# Side-chain replacements in a nanobody directed at a TusA family sulfurtransferase

The binder covers a surface of the *Corallincola* sulfurtransferase TusA family protein formed by strands, one face of a helix and the adjoining loops. All structures and binding effects described here are computed estimates that await experimental testing.

Target sequence: MTLQHDYFELDLKGRRCPQTLIASKLAMGKLNIGDVLVILLDDSSSASDILDYAHRRGFSVNTIEPQRGLALMAIEITISQESRFHV

Starting nanobody (VHH): QVQLVESGGGLVQAGGSLRLSCAASGAGSKFFQMTWFRQAPGKEREFVAAVDLIDGSTTYLPSVKGRFTISRDNAKNTVYLQMSSLKPEDTAVYYCGGSKRVGILDAKDYYYWGQGTQVTVSS

Predicted structure:
């Protein structure tokens, strides 16, 4: 059986906690193992909360910050199995 | 193998109502936004209405706002367009588009399309 994975984007620029974390949890909950979610943010507190949550879920995360400024940030999250904690 | 299938089009008198459906199925049929477009003869596809499938927010073409309502049934992976107070100017083929991003309103940015359903509004 072949797992399909897709790329999704959630633009949360202009939003703040807790709405950014709530929206991110909802989006992650709709995705399958192997799917990738890119979250766009301009709030560093939101980024920290979302990274912490993704780490607790055992997801792979990558922070993309192509330009420093008033803080466009991109978090790339790969939805993965919890088995990573057993290896 | 993603399929989007529109239905519910037809002929209706001005002032009448129709409800369009768009059902998404197959591998990769998960979207963050589903959007209705329409195309009248000799014209380009025009944005009509979109629904964000994460938070439920909606966006409408100004000329249909108040007359058309987009809605969703996530359990059925289906979106609807309830059209009321139809005018001859609403005559077009209506297309459903799917996006894995939100806020995308330009037809050229869509990669997932249905076959279209004809809506004809007679005077």
């Amino acid at each position: 059986m072949t797992l399909q994975h897709d790329y999704f984007e959630l633009d949360l620029k202009g939003r703040r906690c807790p709405q950014t974390l709530i929206a991110s949890k909802l989006a992650m909950g709709k995705l399958n193992i192997g799917d990738v979610l890119v979250i766009l943010l301009d709030d560093s507190s939101s980024a920290s909360d979302i990274l912490d949550y993704a780490h607790r879920r055992g997801f792979s995360v990558n922070t993309i910050e192509p330009q420093r400024g008033l803080a466009l940030m991109a978090i790339e999250i790969t939805i993965s199995q919890e088995s990573r904690f057993h290896v | 193998q993603v399929q989007l299938v529109e239905s519910g089009g037809g002929l209706v008198q001005a002032g009448g109502s129709l409800r369009l459906s768009c059902a998404a199925s197959g591998a990769g049929s998960k979207f963050f936004q589903m959007t209705w477009f329409r195309q009248a003869p000799g014209k380009e596809r025009e944005f009509v209405a979109a629904v964000d499938l994460i938070d439920g927010s909606t966006t409408y073409l100004p000329s249909v706002k108040g007359r058309f309502t987009i809605s969703r049934d996530n359990a059925k992976n289906t979106v609807y367009l309830q059209m009321s107070s139809l005018k001859p100017e609403d005559t077009a083929v209506y297309y459903c588009g799917g996006s894995k991003r939100v806020g995308i309103l330009d037809a050229k940015d869509y990669y997932y399309w249905g076959q279209g359903t004809q809506v004809t509004v007679s005077s």

Numbering is sequential along each chain and follows no antibody scheme. The site includes target Asp6 to Leu10, Asp35 and Leu37 in strands, and Leu26, Ala27 and Lys30 in a helix. Every replacement is in the binder, and each variant is built on and compared with the incumbent, the best design so far.

## p.Lys30Asn and p.Ile54Met

The predicted affinity of the variant combining p.Lys30Asn (CDR1) and p.Ile54Met (CDR2) increases. Binder Asn30 keeps the lysine's contact with target Phe8 and its hydrogen bond to the backbone of target Lys30, but loses the Asp35 salt bridge, the Asn32 hydrogen bond and some packing. Met54 rests against target Leu26, Ala27 and Lys30, which isoleucine only grazes. Closer packing may offset the losses, although neither replacement can be credited alone. This variant becomes the incumbent.

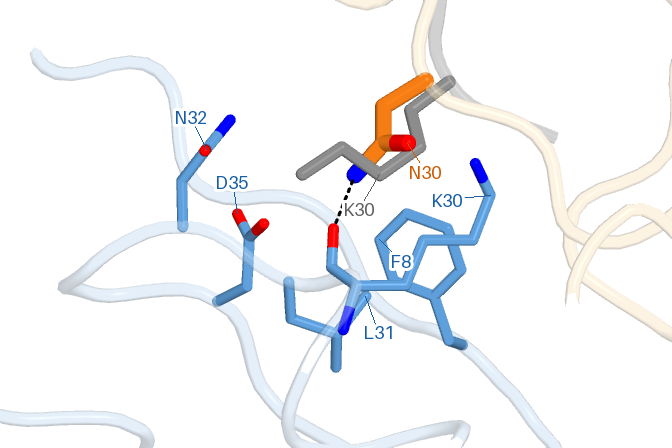
The p.Lys30Asn site, with the old side chain in gray, the new in orange, and target Phe8, Lys30, Leu31, Asn32 and Asp35 in blue. Throughout, dashed lines are the polar contacts of just the one model drawn; the text follows the consensus of the predictions, so the two can differ.

## p.Asn30Leu

Once p.Asn30Leu is in the sequence, affinity is expected to be far lower. Leucine still touches target Phe8 and also reaches Leu31, but its side chain cannot hydrogen-bond to the backbone of target Lys30. That polar link appears to matter more than added nonpolar contact. Asn30 is retained.

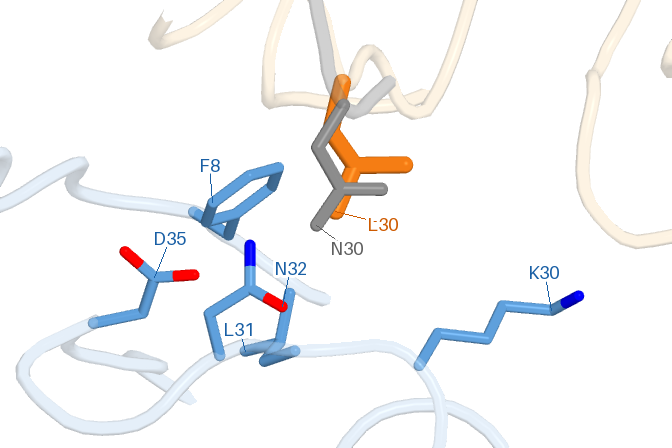
The p.Asn30Leu replacement beside target Phe8, Lys30, Leu31, Asn32 and Asp35.

## p.Arg101Tyr

In the p.Arg101Tyr variant, the binder's modelled hold on the target is much weaker. Arg101, in CDR3, lies against target Glu9, whereas the tyrosine variant has no reliably placed complex. A neutral ring is plausibly a poorer neighbor for a carboxylate than a flexible, positive side chain. Arg101 stays.

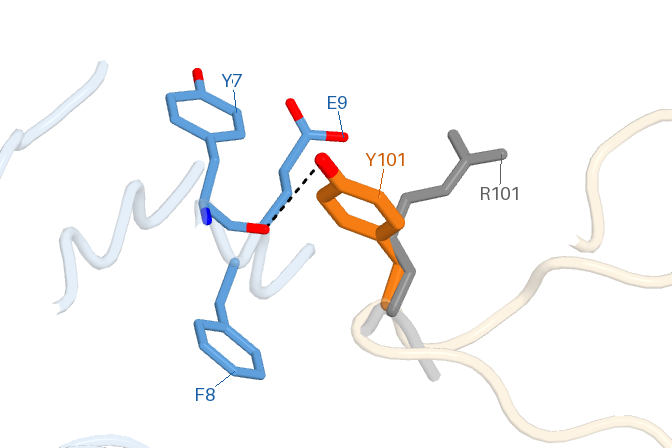
The p.Arg101Tyr replacement near target Tyr7, Phe8 and Glu9.

## p.Gly28Leu and p.Phe32Leu

With p.Gly28Leu and p.Phe32Leu together in CDR1, predicted binding is severely impaired. In the incumbent, Gly28 brushes target Gln4 and Asp6, while Phe32 sits among target Phe8, Glu9, Ala27, Leu31 and Leu37. The variant's orientation on the target is uncertain. Leucine may underfill the ring's space at position 32 or disturb the loop at 28; the pair cannot separate these possibilities. Neither is kept.

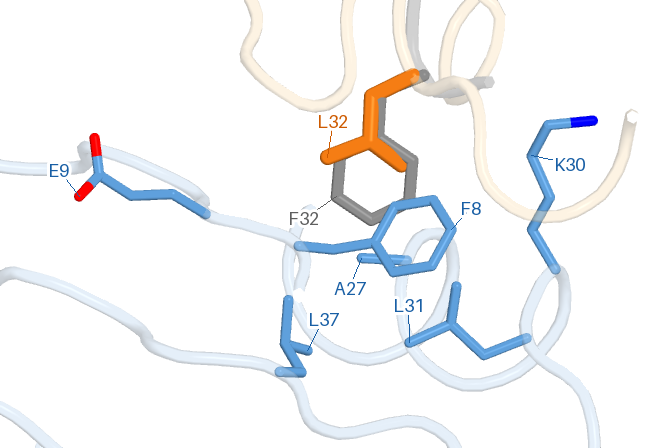
The p.Phe32Leu replacement, overlaid on the earlier design's pose, among target Phe8, Glu9, Ala27, Lys30, Leu31 and Leu37.

## p.Lys100Arg

The p.Lys100Arg variant's computed affinity drops steeply. Lys100, in CDR3, leans on target Asp6 and Phe8, forms a salt bridge with Asp6, and hydrogen-bonds through its backbone to that of Glu9. With arginine, no dependable binding mode emerges. Since the charge is preserved, the larger, flat guanidinium group may fit poorly here. Lys100 remains.

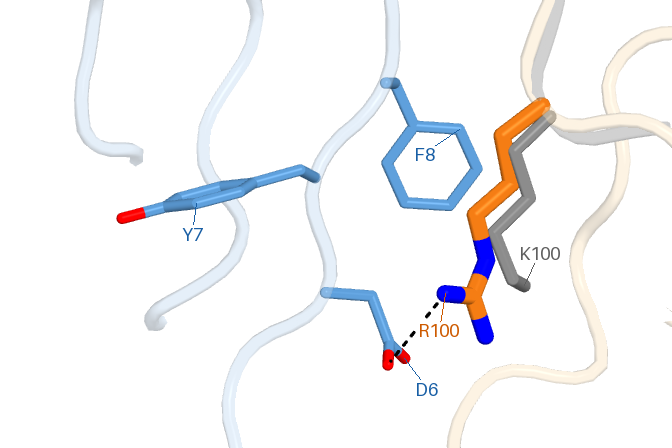
The p.Lys100Arg replacement next to target Asp6, Tyr7 and Phe8.

## p.Asn30Phe

With p.Asn30Phe in the sequence, predicted affinity is far lower. The ring contacts target Phe8, Lys30 and Leu31, but the hydrogen bond to the Lys30 backbone disappears. As with leucine, broader packing seems unable to compensate for a missing donor. The incumbent stands.

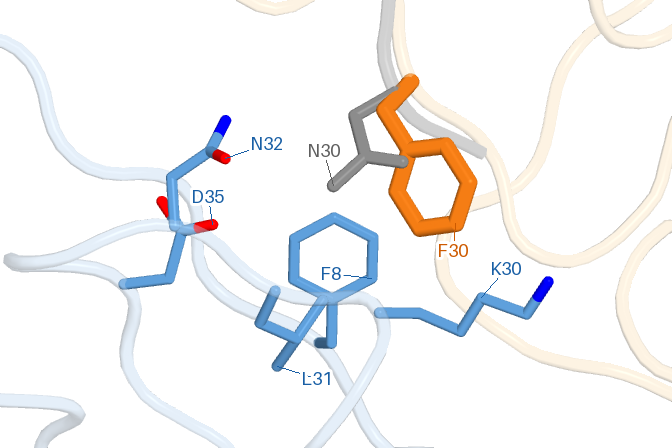
The p.Asn30Phe replacement with target Phe8, Lys30, Leu31, Asn32 and Asp35.

## p.Gly28Tyr

In the p.Gly28Tyr variant, the binder's hold is predicted to be stronger. Glycine has no side chain and only skims target Gln4 and Asp6, whereas tyrosine settles against Asp6. Binder Asn30 also gains a further hydrogen bond to target Lys30. A ring with a polar hydroxyl may suit this polar edge of the site and help seat CDR1. Tyr28 is carried forward in the new incumbent.

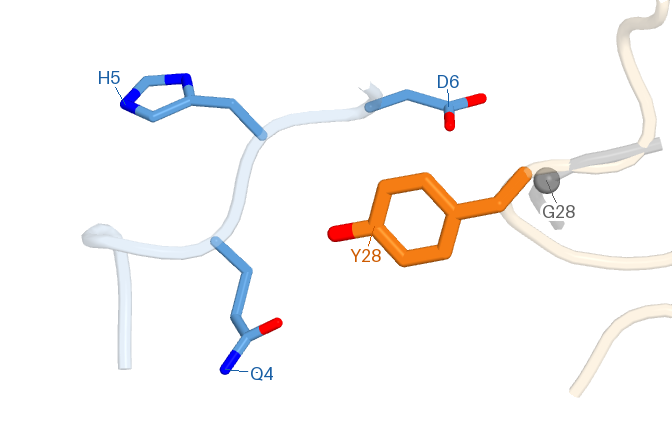
The p.Gly28Tyr replacement alongside target Gln4, His5 and Asp6.

## p.Ser57Thr

In terms of predicted binding, the p.Ser57Thr variant is essentially unchanged. Neither residue at this CDR2 position makes lasting contact with the target, so the extra methyl group presumably has nothing there to engage. The incumbent keeps Ser57.

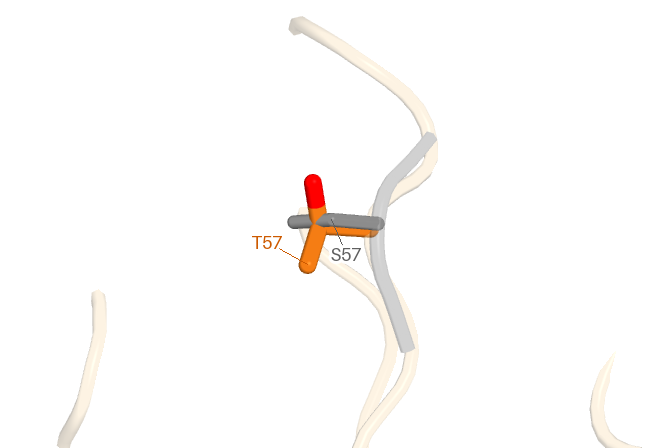
The p.Ser57Thr replacement, with no target residue near enough to be drawn.

## p.Arg101Asn

The p.Arg101Asn variant's predicted affinity decreases sharply. In the current incumbent, Arg101 both touches target Glu9 and forms a salt bridge with it. Asparagine is polar but shorter and uncharged, and its complex cannot be modelled with confidence. Polarity alone is apparently insufficient, and the replacement is dropped.

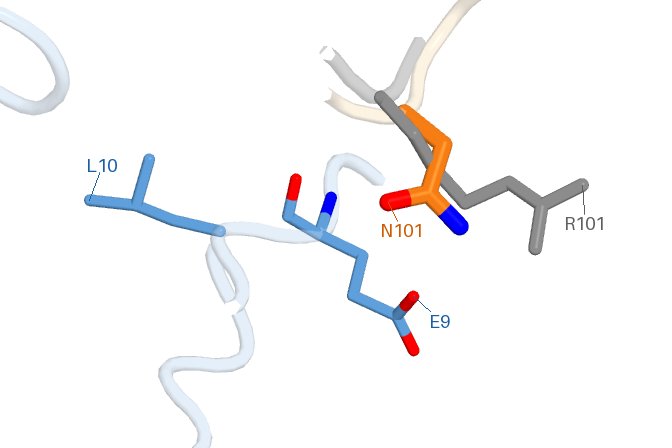
The p.Arg101Asn replacement, superposed on the earlier design's pose, near target Glu9 and Leu10.

## p.Asn30Leu with Tyr28 present

When p.Asn30Leu enters the Tyr28-containing sequence, affinity is expected to be much lower. Leucine lies against target Phe8, Lys30 and Leu31, but forfeits asparagine's hydrogen bonding to Lys30. The preference for a polar side chain thus persists in the altered loop, and Asn30 stays.

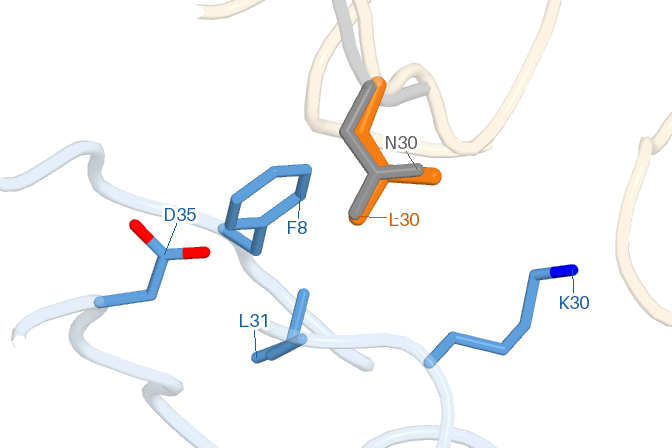
The p.Asn30Leu replacement beside target Phe8, Lys30, Leu31 and Asp35.

## p.Met54Asp

In the p.Met54Asp variant, the computed hold on the target is far weaker. Met54 covers the target helix at Leu26, Ala27 and Lys30; with aspartate, the binder finds no well-defined position. A short, charged side chain probably suits this largely nonpolar patch poorly, despite the nearby lysine. The replacement is not adopted.

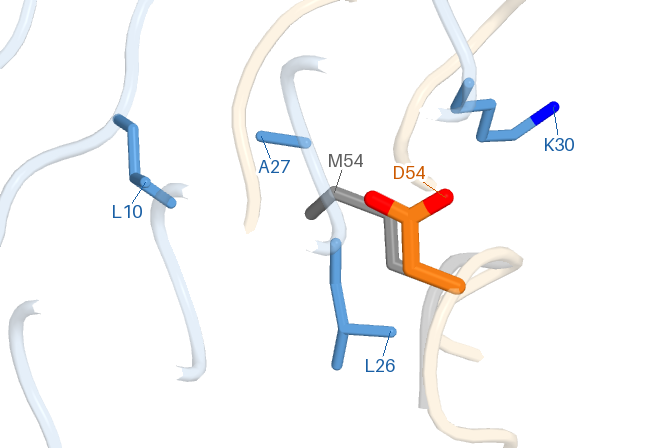
The p.Met54Asp replacement, laid over the earlier design's pose, facing target Leu10, Leu26, Ala27 and Lys30.

## p.Lys100Phe

Modelled binding of the p.Lys100Phe variant is greatly impaired. No trustworthy arrangement of the complex replaces the one in which lysine meets target Asp6, Phe8 and Glu9. Although an aromatic ring could in principle pair with Phe8, it is bulky and cannot form the Asp6 salt bridge. Lys100 is kept.

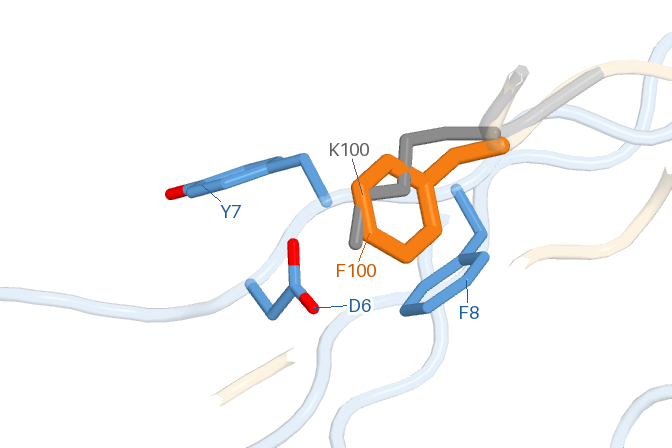
The p.Lys100Phe replacement, placed on the earlier design's pose, with target Asp6, Tyr7 and Phe8.

## p.Lys100Met

The p.Lys100Met variant's predicted affinity falls markedly. Methionine resembles lysine's unbranched stem but lacks the charge that pairs with target Asp6, and the binder's placement is again unresolved. Together with arginine and phenylalanine, this suggests that the position needs both a positive charge and a slender shape. The incumbent is unchanged.

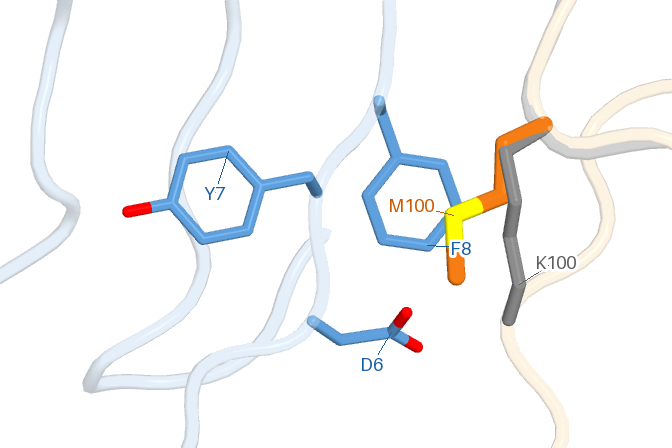
The p.Lys100Met replacement, overlaid on the earlier design's pose, near target Asp6, Tyr7 and Phe8.

## p.Arg101Thr

Once p.Arg101Thr is present, affinity is predicted to be far lower. Short, neutral threonine cannot reproduce the salt bridge to target Glu9, and no credible docked structure results. Tyrosine, asparagine and threonine differ in shape but all lack positive charge, a likely common cause. Arg101 is retained.

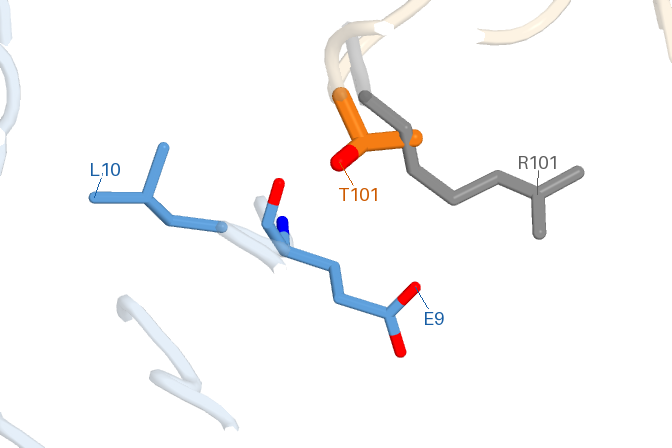
The p.Arg101Thr replacement, set on the earlier design's pose, beside target Glu9 and Leu10.

## p.Met54Leu

In the p.Met54Leu variant, the binder's modelled hold is stronger. Leucine meets the same target residues as methionine, Leu26, Ala27 and Lys30, so the contacts alone do not explain the gain. Its less flexible side chain may fit the helix more snugly or lose less freedom on binding. This variant becomes the incumbent.

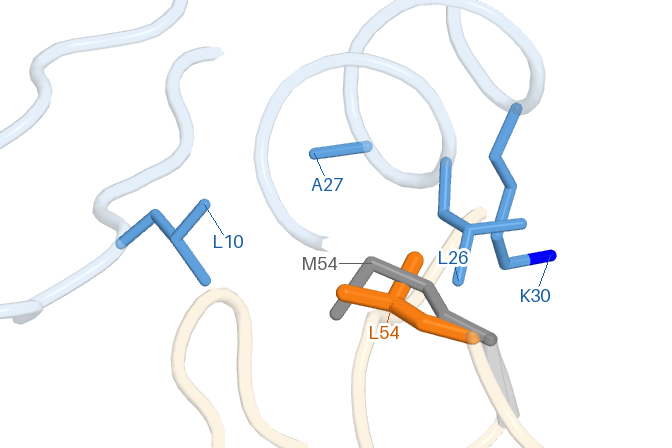
The p.Met54Leu replacement facing target Leu10, Leu26, Ala27 and Lys30.

## p.Phe32Thr

As for binding, the p.Phe32Thr variant is predicted to be severely impaired. The incumbent's Phe32 nestles among target Phe8, Ala27, Lys30, Leu31 and Leu37, whereas the threonine variant yields no convincing complex. A small polar residue probably leaves this hydrophobic space between strands and helix unfilled. Phe32 stays.

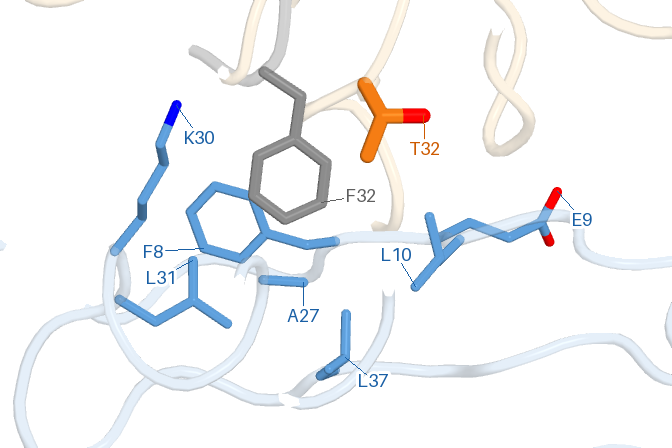
The p.Phe32Thr replacement among target Phe8, Glu9, Leu10, Ala27, Lys30, Leu31 and Leu37.

## Final design and target preferences

The best design overall carries p.Gly28Tyr, p.Lys30Asn and p.Ile54Leu. Its predicted binding is far better than that of the starting nanobody, and its interface is modelled with confidence.

Final sequence: QVQLVESGGGLVQAGGSLRLSCAASGAYSNFFQMTWFRQAPGKEREFVAAVDLLDGSTTYLPSVKGRFTISRDNAKNTVYLQMSSLKPEDTAVYYCGGSKRVGILDAKDYYYWGQGTQVTVSS

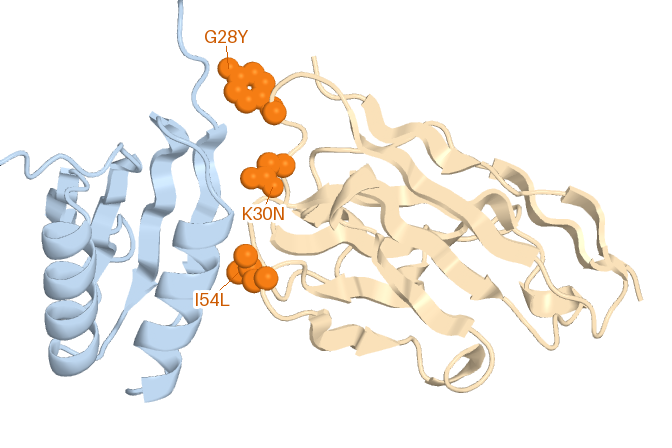
The whole final complex, with the target in pale blue, the binder in pale orange, and side chains that differ from the start as orange spheres.

The predictions favor a hydrophobic center with specific polar contacts around it. Binder position 32 is best served, among the residues tried, by phenylalanine, set against target Phe8, Ala27, Lys30, Leu31 and Leu37. Position 54 favors a nonpolar side chain, particularly leucine, on the target helix. Position 30 favors a hydrogen-bond donor such as asparagine for the backbone of target Lys30, while tyrosine at 28 extends the interface over target Gln4, His5 and Asp6. In CDR3, Lys100 and Arg101 complement target Asp6 and Glu9, respectively.

The same predictions argue against neutral residues at binder positions 100 and 101, and even against arginine at 100. They also disfavor leucine or phenylalanine at 30, aspartate at 54, and shrinking the ring at 32, while a conservative change at 57, out of contact with the target, offers no evident benefit.